# Reading an antibody interface on a phage-related protein

The surface covered by this antibody Fv is a largely helical face of a phage-related protein from Bacteria candidate phyla, together with an adjoining loop. It mixes charged side chains with nonpolar and aromatic ones. All structures and binding effects described here come from computation, not experiment.

Target sequence: MAWNIYFFQTARGEKVVKEFIKNLEGKTIGKISHNLDLLKIHGPFLGMPYSKKLTKEISELRIRGREEIRILYTFSKNSIYLLHAFKKKTQKTPKKEIKIAEERKNILDTI

Starting Fv: VH: EVQLQQSGPELVKPGASVKVSCKASGYDFTDGLIYWVKQSHGKSLEWIGYILPSTGLTSYNQKFKGKATLTVDKSSSTAFMHLNSLTSEDSAVYYCARLGPNTNPAMDYWGQGTSVTVSS VL: DIVLTQSPASLAVSLGQRATISCKASQSISFEGIPFVNWYQQKPGQPPKLLIYATSNRASAIPARFSGSGSGTDFTLNIHPVQEEDAATYYCQQSRRYQVTFGGGTKLEIK

Computed backbone of the complex, before any changes:
């Protein structure tokens, strides 16, 4: 069973995660493509080192290497929404990044 | 450094099974995934399936569902491919290959190959 | 299924000249503008060896005489200048999807 993956859009139509990815090195973009493909196929069963559950509703996709990228995502109605992306600088995912993802999740739930 | 060492050649009769091993060294076995690839004599390369050593999750080429079963033993850093109900069409060289964590999705290290010959 | 068609099937090139190998994909193999074509060299009795990944990036320790290029669905491996040790079969591969597929191979002989 394959999941559909969607990029979150702001009220102004900005695909903020897509634009974040676009500005990365080609090597990192390739790793993201691969890890999204694994997420699409394995969904909630995808675990470490590729994915980690952060809260009840928010999980992180982990892209390791020269650039350490995290993409925060959620499951909604047989689909996966990519909510927020950032470059990791610490071992723990900062609470502010999780908050951004949670706010965007709440927006999805009201639509 | 990074090495994938496969088990030796197999000569078997039709209907038998074989288990090919692929021992990894020189990197964290749970980082990345292992593909298995078939190369029949004089033919191109064909993926069989992959396994994520960290979780044991697998995905198979539809052509090889029911034929191949992939497993890992994390304590020995070894991946295994079991082929059942062998026929002459299964005679090939079988490779394990790492999808490298540092290269864009590409098979950067390959085992030396395991020849499987099914003789009638 | 993404089909890769290589041409020519075989090629004979004089020492020091240019070998050009084509790989055409049946559909897009790009993610965020980056095409995911890899090239491998295989000599008799040996496993494939990664030469080029993500269209144009040389793998570790691969000489500069190997180069890759292409866009859309049309991709090329160039070997210039060709040396005796380059006699081998060359395969393209798409890795845009986890269901990786390989081209049929191109055998390079040195005249």
């Amino acid at each position: 069973m394959a999941w559909n993956i969607y990029f979150f859009q702001t009220a102004r139509g900005e695909k903020v995660v897509k634009e974040f990815i676009k500005n990365l090195e080609g090597k990192t973009i390739g790793k993201i493509s691969h890890n999204l493909d694994l997420l699409k196929i394995h969904g909630p069963f995808l675990g470490m080192p590729y994915s980690k559950k952060l809260t009840k509703e928010i999980s992180e996709l982990r892209i390791r290497g020269r650039e350490e990228i995290r993409i925060l995502y959620t499951f909604s109605k047989n689909s996966i929404y990519l909510l927020h992306a950032f470059k990791k600088k610490t071992q723990k995912t900062p609470k502010k990044e999780i908050k951004i993802a949670e706010e965007r999740k709440n927006i999805l739930d009201t639509i | 450094e990074v090495q994938l060492q496969q088990s030796g050649p197999e000569l078997v009769k039709p209907g038998a099974s074989v288990k090919v091993s692929c021992k990894a060294s020189g990197y964290d076995f749970t980082d990345g995934l292992i593909y298995w690839v078939k190369q029949s004599h004089g033919k191109s390369l064909e993926w069989i399936g992959y396994i994520l050593p960290s979780t044991g999750l697998t995905s198979y080429n539809q052509k090889f569902k029911g034929k191949a079963t992939l497993t890992v033993d994390k304590s020995s850093s070894t991946a295994f491919m079991h082929l059942n109900s062998l026929t002459s069409e299964d005679s090939a060289v079988y490779y394990c290959a790492r999808l490298g964590p540092n290269t864009n999705p590409a098979m950067d290290y390959w085992g030396q190959g395991t020849s499987v010959t099914v003789s009638s | 299924d993404i089909v890769l068609t290589q041409s020519p099937a075989s090629l004979a090139v004089s020492l020091g000249q240019r070998a050009t190998i084509s790989c055409k994909a049946s559909q897009s193999i790009s993610f965020e503008g980056i095409p995911f074509v890899n090239w491998y060299q295989q000599k008799p009795g040996q496993p494939p060896k990664l030469l080029i990944y993500a269209t144009s990036n040389r793998a570790s320790a691969i000489p500069a005489r190997f180069s890759g290029s292409g866009s859309g669905t049309d991709f090329t491996l160039n070997i210039h200048p060709v040396q005796e040790e380059d006699a081998a079969t060359y395969y393209c591969q798409q890795s845009r999807r986890y269901q990786v597929t390989f081209g049929g191979g191109t055998k390079l002989e040195i005249k």

Numbering runs sequentially along each chain and follows no antibody scheme. Binder residues carry the label VH or VL, and unlabelled residues belong to the target. Each mutant is compared with the parent sequence, meaning the best design up to that point.

## 1. VH D31E and VH S54A

What happens when VH D31E lengthens an acid in CDR-H1 and VH S54A removes a hydroxyl from CDR-H2?

Predicted binding is unchanged. VH D31 forms a salt bridge with R64, and VH S54 donates a hydrogen bond to the M48 backbone. Their replacements only graze these residues, which suggests that neither polar link is essential. The parent sequence stays.

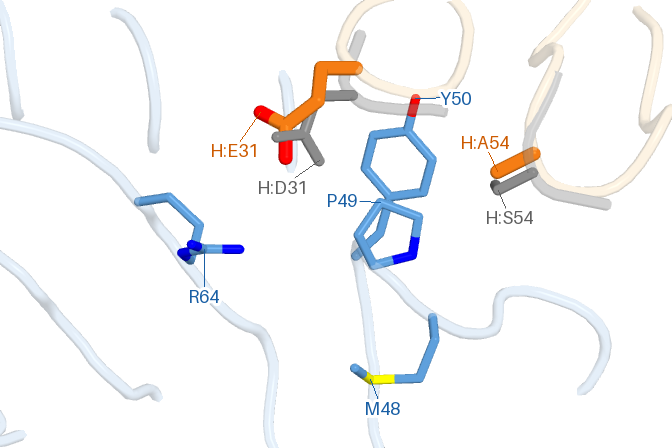
VH S54A and VH D31E are shown near target M48, P49, Y50 and R64, with old side chains gray, new ones orange and target residues blue. The close-ups each come from a single predicted structure, whose polar contacts are dashed; the discussion ignores those that don't recur across predictions.

## 2. VL E32P

How does proline fare in CDR-L1, in the substitution VL E32P?

It is predicted to impair binding and is dropped. The glutamate rests against K18 and I29 and pairs with the charge of K18, whereas proline just brushes K18 and I21. Neighbouring VL F31 gains F7 but loses I29 and I32, and VL Y53 picks up K27. Proline's restricted backbone may reshape the loop and unseat the phenylalanine.

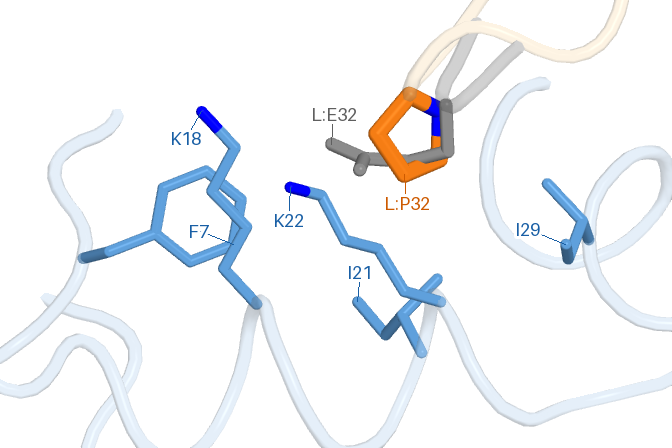
VL E32P is shown with target F7, K18, I21, K22 and I29.

## 3. VH L57E and VL F36Y

What follows from pairing VH L57E in CDR-H2 with VL F36Y in CDR-L1?

The mutant ranks far lower and is discarded. In the parent sequence, VH L57 lies against H42 and F45, and VL F36 covers G30. The mutant cannot be placed reliably on the target, so its contacts are unknown. A carboxylate or hydroxyl could be costly to bury at these sites, but either substitution might be responsible.

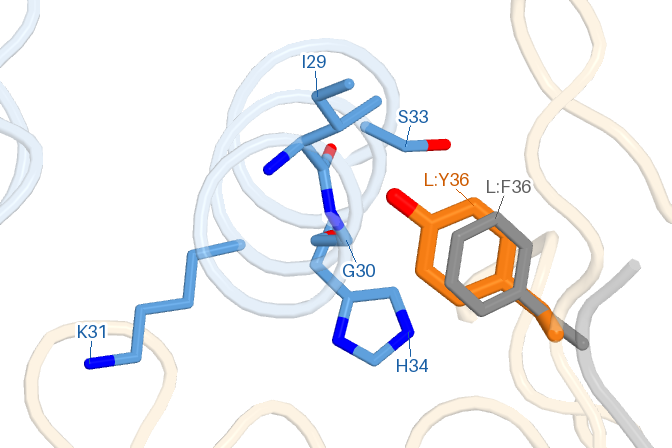
VL F36Y is shown with target I29, G30, K31, S33 and H34.

## 4. VH Y50G and VL R97L

VH Y50G removes a ring from CDR-H2, and VL R97L removes a charge from CDR-L3. What is the result?

Predicted binding is sharply reduced, and neither is kept. VH Y50 contacts L38 and H42 and hydrogen-bonds to the latter, while glycine makes no stable contact. Leucine takes away a positive charge near K40 but also gives up the salt bridge to D37. VH L99 loses H34 as well. The vacated tyrosine site is a plausible cause, though the pair cannot be separated.

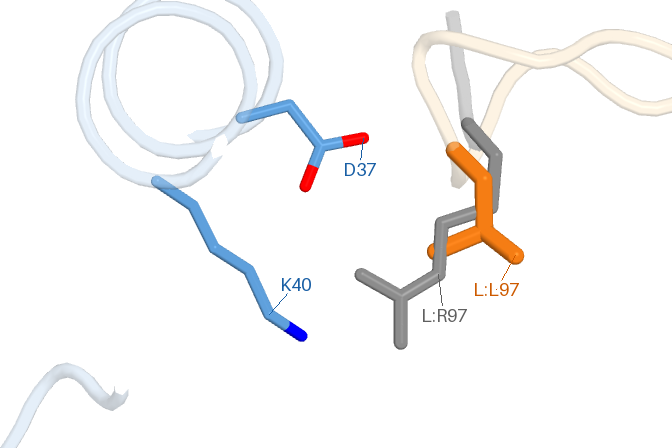
VL R97L is shown with target D37 and K40.

## 5. VL I34F

What does an aromatic ring do in CDR-L1 with VL I34F?

The substitution is predicted to be neutral and is not retained. Phenylalanine covers G26 and I29 just as isoleucine does. Elsewhere, VL Y53 gains K27 and VL E32 loses its salt bridge to K18. The site seems to accept a larger nonpolar group without rewarding it.

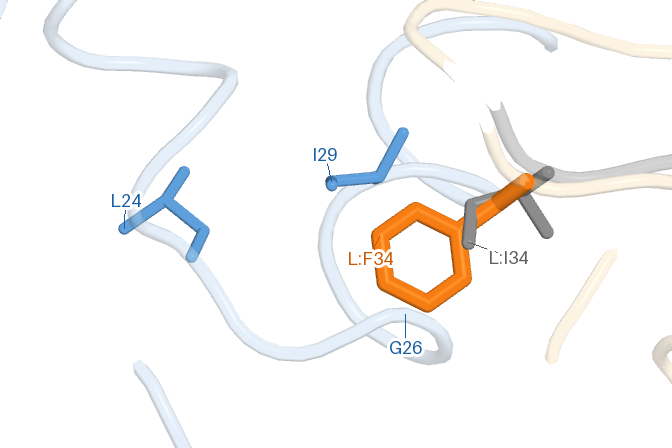
VL I34F is shown with target L24, G26 and I29.

## 6. VH L99V and VH N104D

How does CDR-H3 respond to VH L99V together with VH N104D?

The mutant ranks about level with the parent sequence, which remains in place. Valine hardly reaches H34, which leucine contacts. Asparagine lies over G30 and hydrogen-bonds to the K27 backbone, but aspartate only skims K27 and K31. The salt bridges from VL E32 to K18 and from VL R97 to D37 also disappear. The contacts do not explain why these losses cost so little.

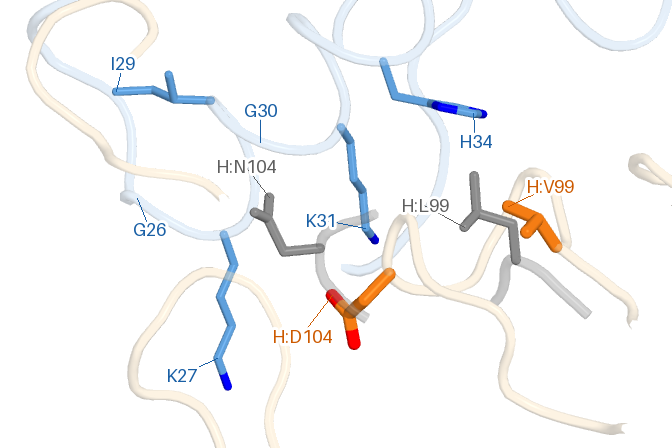
VH N104D and VH L99V are shown with target G26, K27, I29, G30, K31 and H34.

## 7. VH N102D

VH N102D puts a CDR-H3 acid near target lysines. How does the prediction respond?

Predicted binding stays much the same, so the substitution is set aside. Asparagine has only glancing contact with K27 and K31, and aspartate has equally little with K31. VL Y53 gains K27. No salt bridge appears, perhaps because these flexible lysines are well satisfied by water.

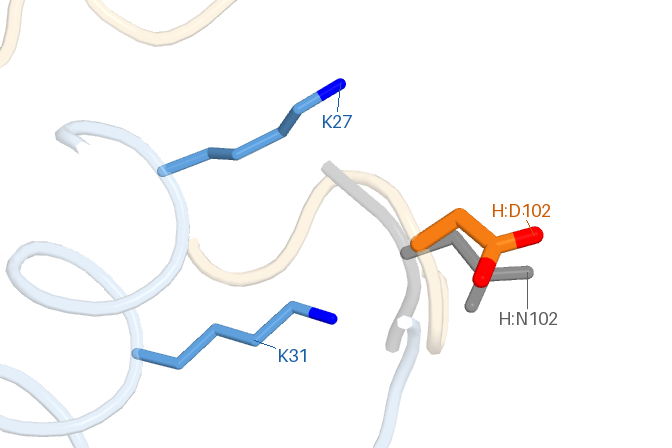
VH N102D is shown with target K27 and K31.

## 8. VH G32Y and VH N102D

What if VH N102D is accompanied by VH G32Y in CDR-H1?

This combination is predicted to be neutral, and the parent sequence stands. The aspartate again grazes K31. VH G32 has a backbone hydrogen bond to target Y50, whereas tyrosine scarcely meets Y50 or R64. New backbone bonds link VH L33 to Y50 and VH D31 to R64, and VL Y53 reaches K27. The loop appears to exchange one set of bonds for an equivalent one.

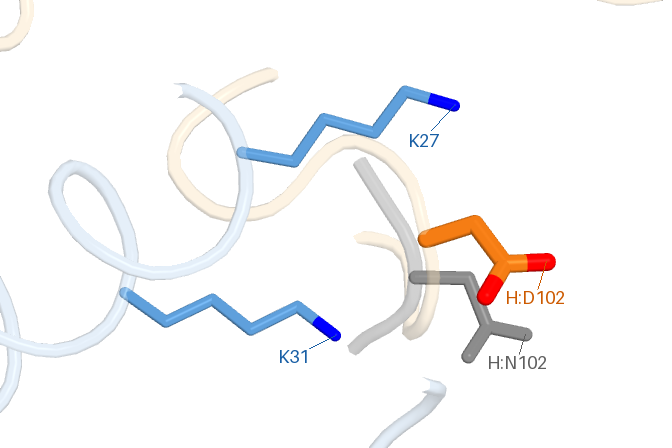
VH N102D is shown beside target K27 and K31.

## 9. VL Y98L

What comes of exchanging an aromatic side chain for an aliphatic one in CDR-L3, with VL Y98L?

This substitution is predicted to improve binding and enters the parent sequence. Leucine keeps the tyrosine's backbone hydrogen bond to D37 and its contacts with D37 and I41, then adds H34 and L38. VL S95 also gains a backbone hydrogen bond to H34. A compact, branched side chain probably nestles between these helical turns better than a flat ring.

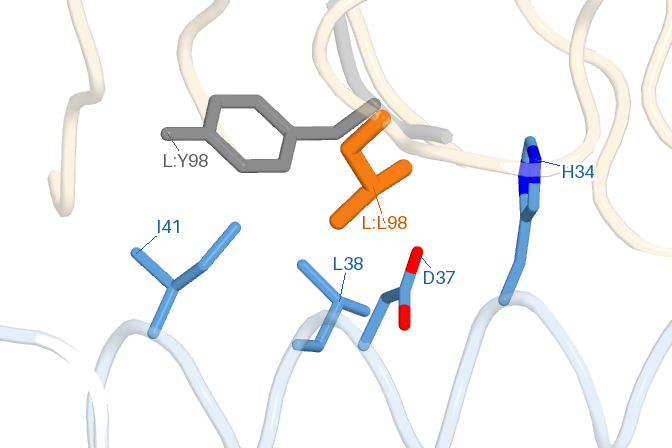
VL Y98L is shown with target H34, D37, L38 and I41.

## 10. VL E32T

How does a small polar residue perform in CDR-L1, with VL E32T?

Predicted binding is essentially unchanged, and threonine is not adopted. It trades the K18 salt bridge and the I29 contact for contact with I21. Hydrogen bonds appear between VH N104 and K27, and between VL R96 and S33 through the backbone. The acid therefore seems dispensable, and the earlier proline penalty more likely reflects loop shape than lost charge.

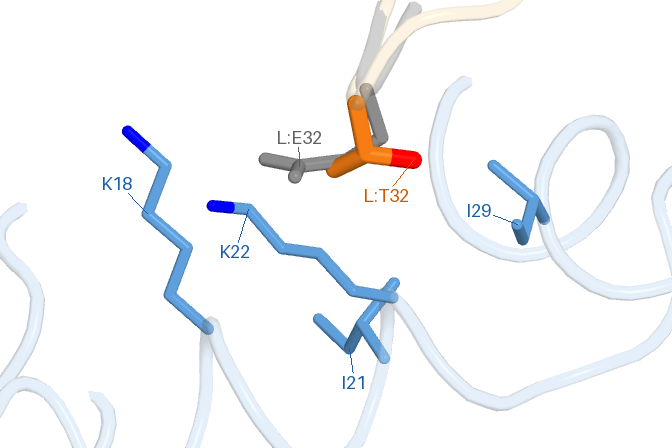
VL E32T is shown with target K18, I21, K22 and I29.

## 11. VH L33F and VH L52F

What is the effect of enlarging leucines in CDR-H1 and CDR-H2 through VH L33F and VH L52F?

The pair is predicted to be strongly deleterious and is rejected. Both rings keep the leucines' partners: L38 for VH F33, and L38 and Y50 for VH F52. Around them, VH G32 loses its hydrogen bond to target Y50, VH Y50 loses its bond to H42, and VH L57 leaves F45. New VL contacts with I21, I29 and S33 do not compensate. One or both rings may wedge VH away from the target.

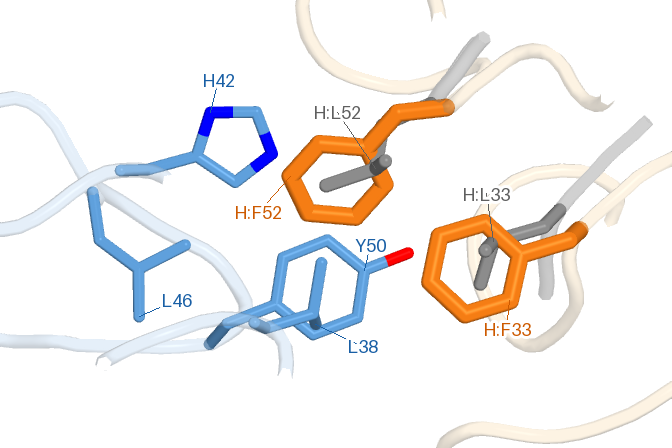
VH L52F and VH L33F are shown with target L38, H42, L46 and Y50.

## 12. VH P105K and VL E32F

Where does a mutant with VH P105K in CDR-H3 and VL E32F in CDR-L1 rank?

It ranks higher, and both substitutions join the parent sequence. Proline rests on G30 and H34, while lysine lies along S33 and H34, hydrogen-bonds to S33 and forms a salt bridge with D37. Phenylalanine gives up the K18 salt bridge but spreads across F7, K18, I21, K22 and I29, where nonpolar side chains and lysine stems offer a greasy surface.

These gains apparently outweigh the lost links from VH G32 to Y50 and from VH L99 and VL S95 to H34. Neither substitution is tested alone, so the credit belongs to the pair.

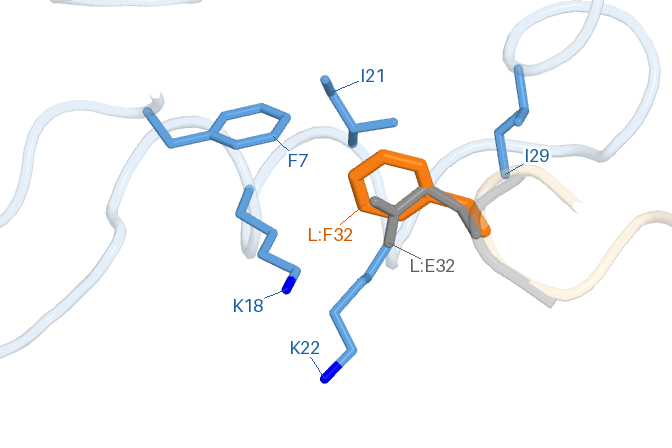
VL E32F is shown with target F7, K18, I21, K22 and I29.

## 13. VH N102S

What does shortening a CDR-H3 side chain through VH N102S do?

The predicted effect is neutral, and asparagine stays. It has only marginal contact with K27 and K31, and serine has similarly little with K27. Together with the aspartate result, this suggests a peripheral position that is indifferent among small polar residues.

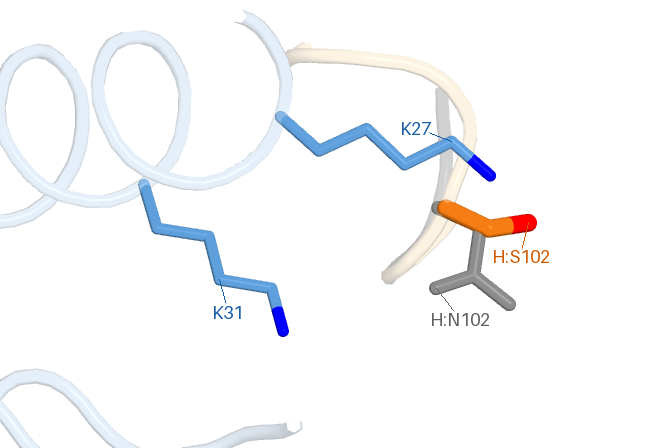
VH N102S is shown with target K27 and K31.

## 14. VH N104F and VL I34V

How do VH N104F in CDR-H3 and VL I34V in CDR-L1 fare together?

Predicted binding is about the same, so the pair is not carried forward. VH N104 only skims K27 and G30 in this parent sequence, whereas phenylalanine settles over G26, K27 and G30. Valine loses the isoleucine's hold on G26 and hardly reaches I29, and VL R96 loses its hydrogen bond to S33. A gain and a loss may be cancelling.

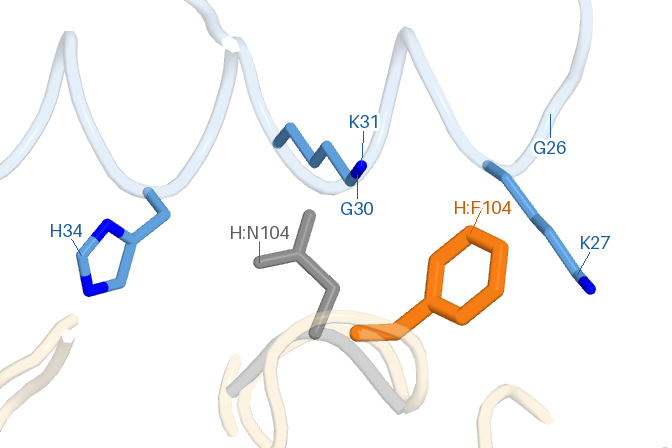
VH N104F is shown with target G26, K27, G30, K31 and H34.

## 15. VL L98R

What happens when VL L98R places a CDR-L3 arginine near D37?

It is predicted to diminish binding greatly, and leucine is retained. Leucine contacts D37, L38 and I41, but arginine keeps only I41. VL R96 loses its hydrogen bond to S33, and VL R97 its salt bridge to D37. New contacts of VH L99 with H34, VH N102 with K31 and VL Y53 with K27 fail to offset this. The long, charged side chain probably suits this nonpolar niche poorly and crowds the cations already near D37.

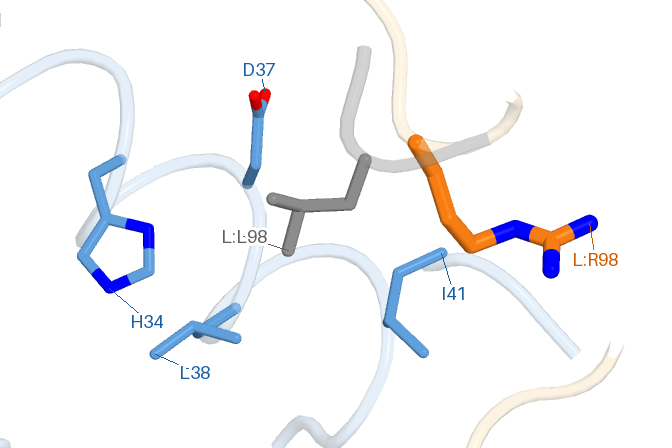
VL L98R is shown with target H34, D37, L38 and I41.

## 16. VH N104F

What does VH N104F do on its own?

It is predicted to boost binding and is kept. The ring covers G26, K27 and G30, where asparagine makes only faint contact, and VL L98 regains its backbone hydrogen bond to D37. Glycines leave a flat, exposed stretch of helix that should suit an aromatic ring. Mutant 14 differs only by VL I34V, which implies that valine cancels the benefit there.

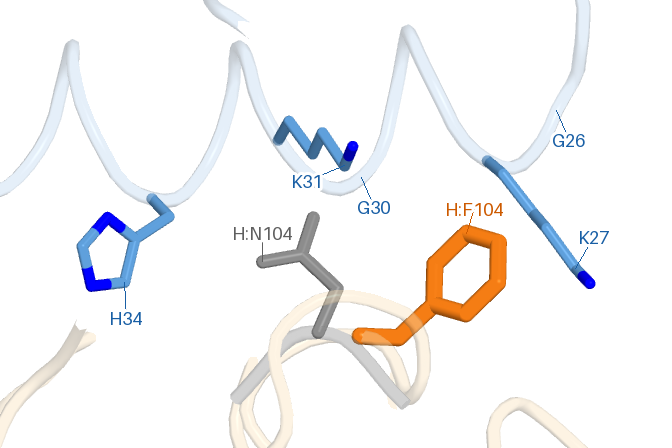
VH N104F is shown over target G26, K27, G30, K31 and H34.

## The resulting design

The best design carries VH N104F, VH P105K, VL E32F and VL Y98L. It ranks far higher than the starting Fv, and its interface is predicted with confidence.

Final Fv: VH: EVQLQQSGPELVKPGASVKVSCKASGYDFTDGLIYWVKQSHGKSLEWIGYILPSTGLTSYNQKFKGKATLTVDKSSSTAFMHLNSLTSEDSAVYYCARLGPNTFKAMDYWGQGTSVTVSS VL: DIVLTQSPASLAVSLGQRATISCKASQSISFFGIPFVNWYQQKPGQPPKLLIYATSNRASAIPARFSGSGSGTDFTLNIHPVQEEDAATYYCQQSRRLQVTFGGGTKLEIK

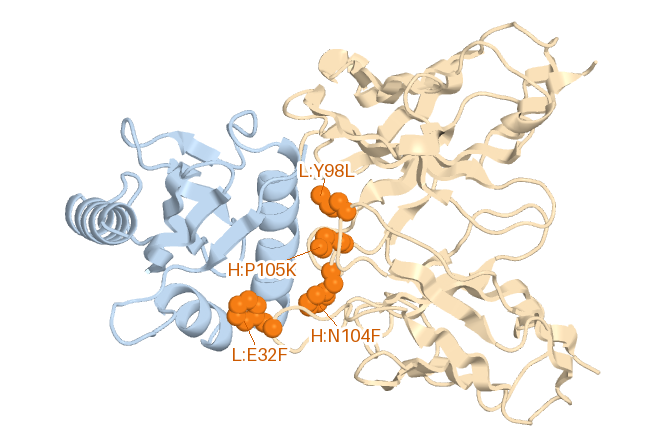
The whole final complex is shown with the target pale blue, the binder pale orange and side chains that differ from the start as orange spheres.

## What this target wants

The predictions favor broad nonpolar coverage of the helical face. Aromatic VH F104 covers G26, K27 and G30, and compact VL L98 fits against D37, L38 and I41. VL F31 and VL F36 line the helix around I29 and S33, while VL F32, supported only jointly with VH K105, extends toward F7 and I21. VL position 34 appears to need at least the reach of isoleucine.

The modelled polar centre is S33 and D37, engaged by VH K105 and VL R96, with VL R97 also pairing with D37. Farther along, the predictions favor keeping VH Y50 against H42 and leucines at VH positions 33, 52 and 57 against L38, F45 and target Y50, although that evidence comes from paired substitutions.

They disfavor proline at VL position 32, arginine at VL position 98, and phenylalanines at VH positions 33 and 52 together. The pairs VH L57E with VL F36Y and VH Y50G with VL R97L are also best avoided. Salt bridges to K18 and R64 look optional, and adding acids near K27 and K31 brings no predicted gain.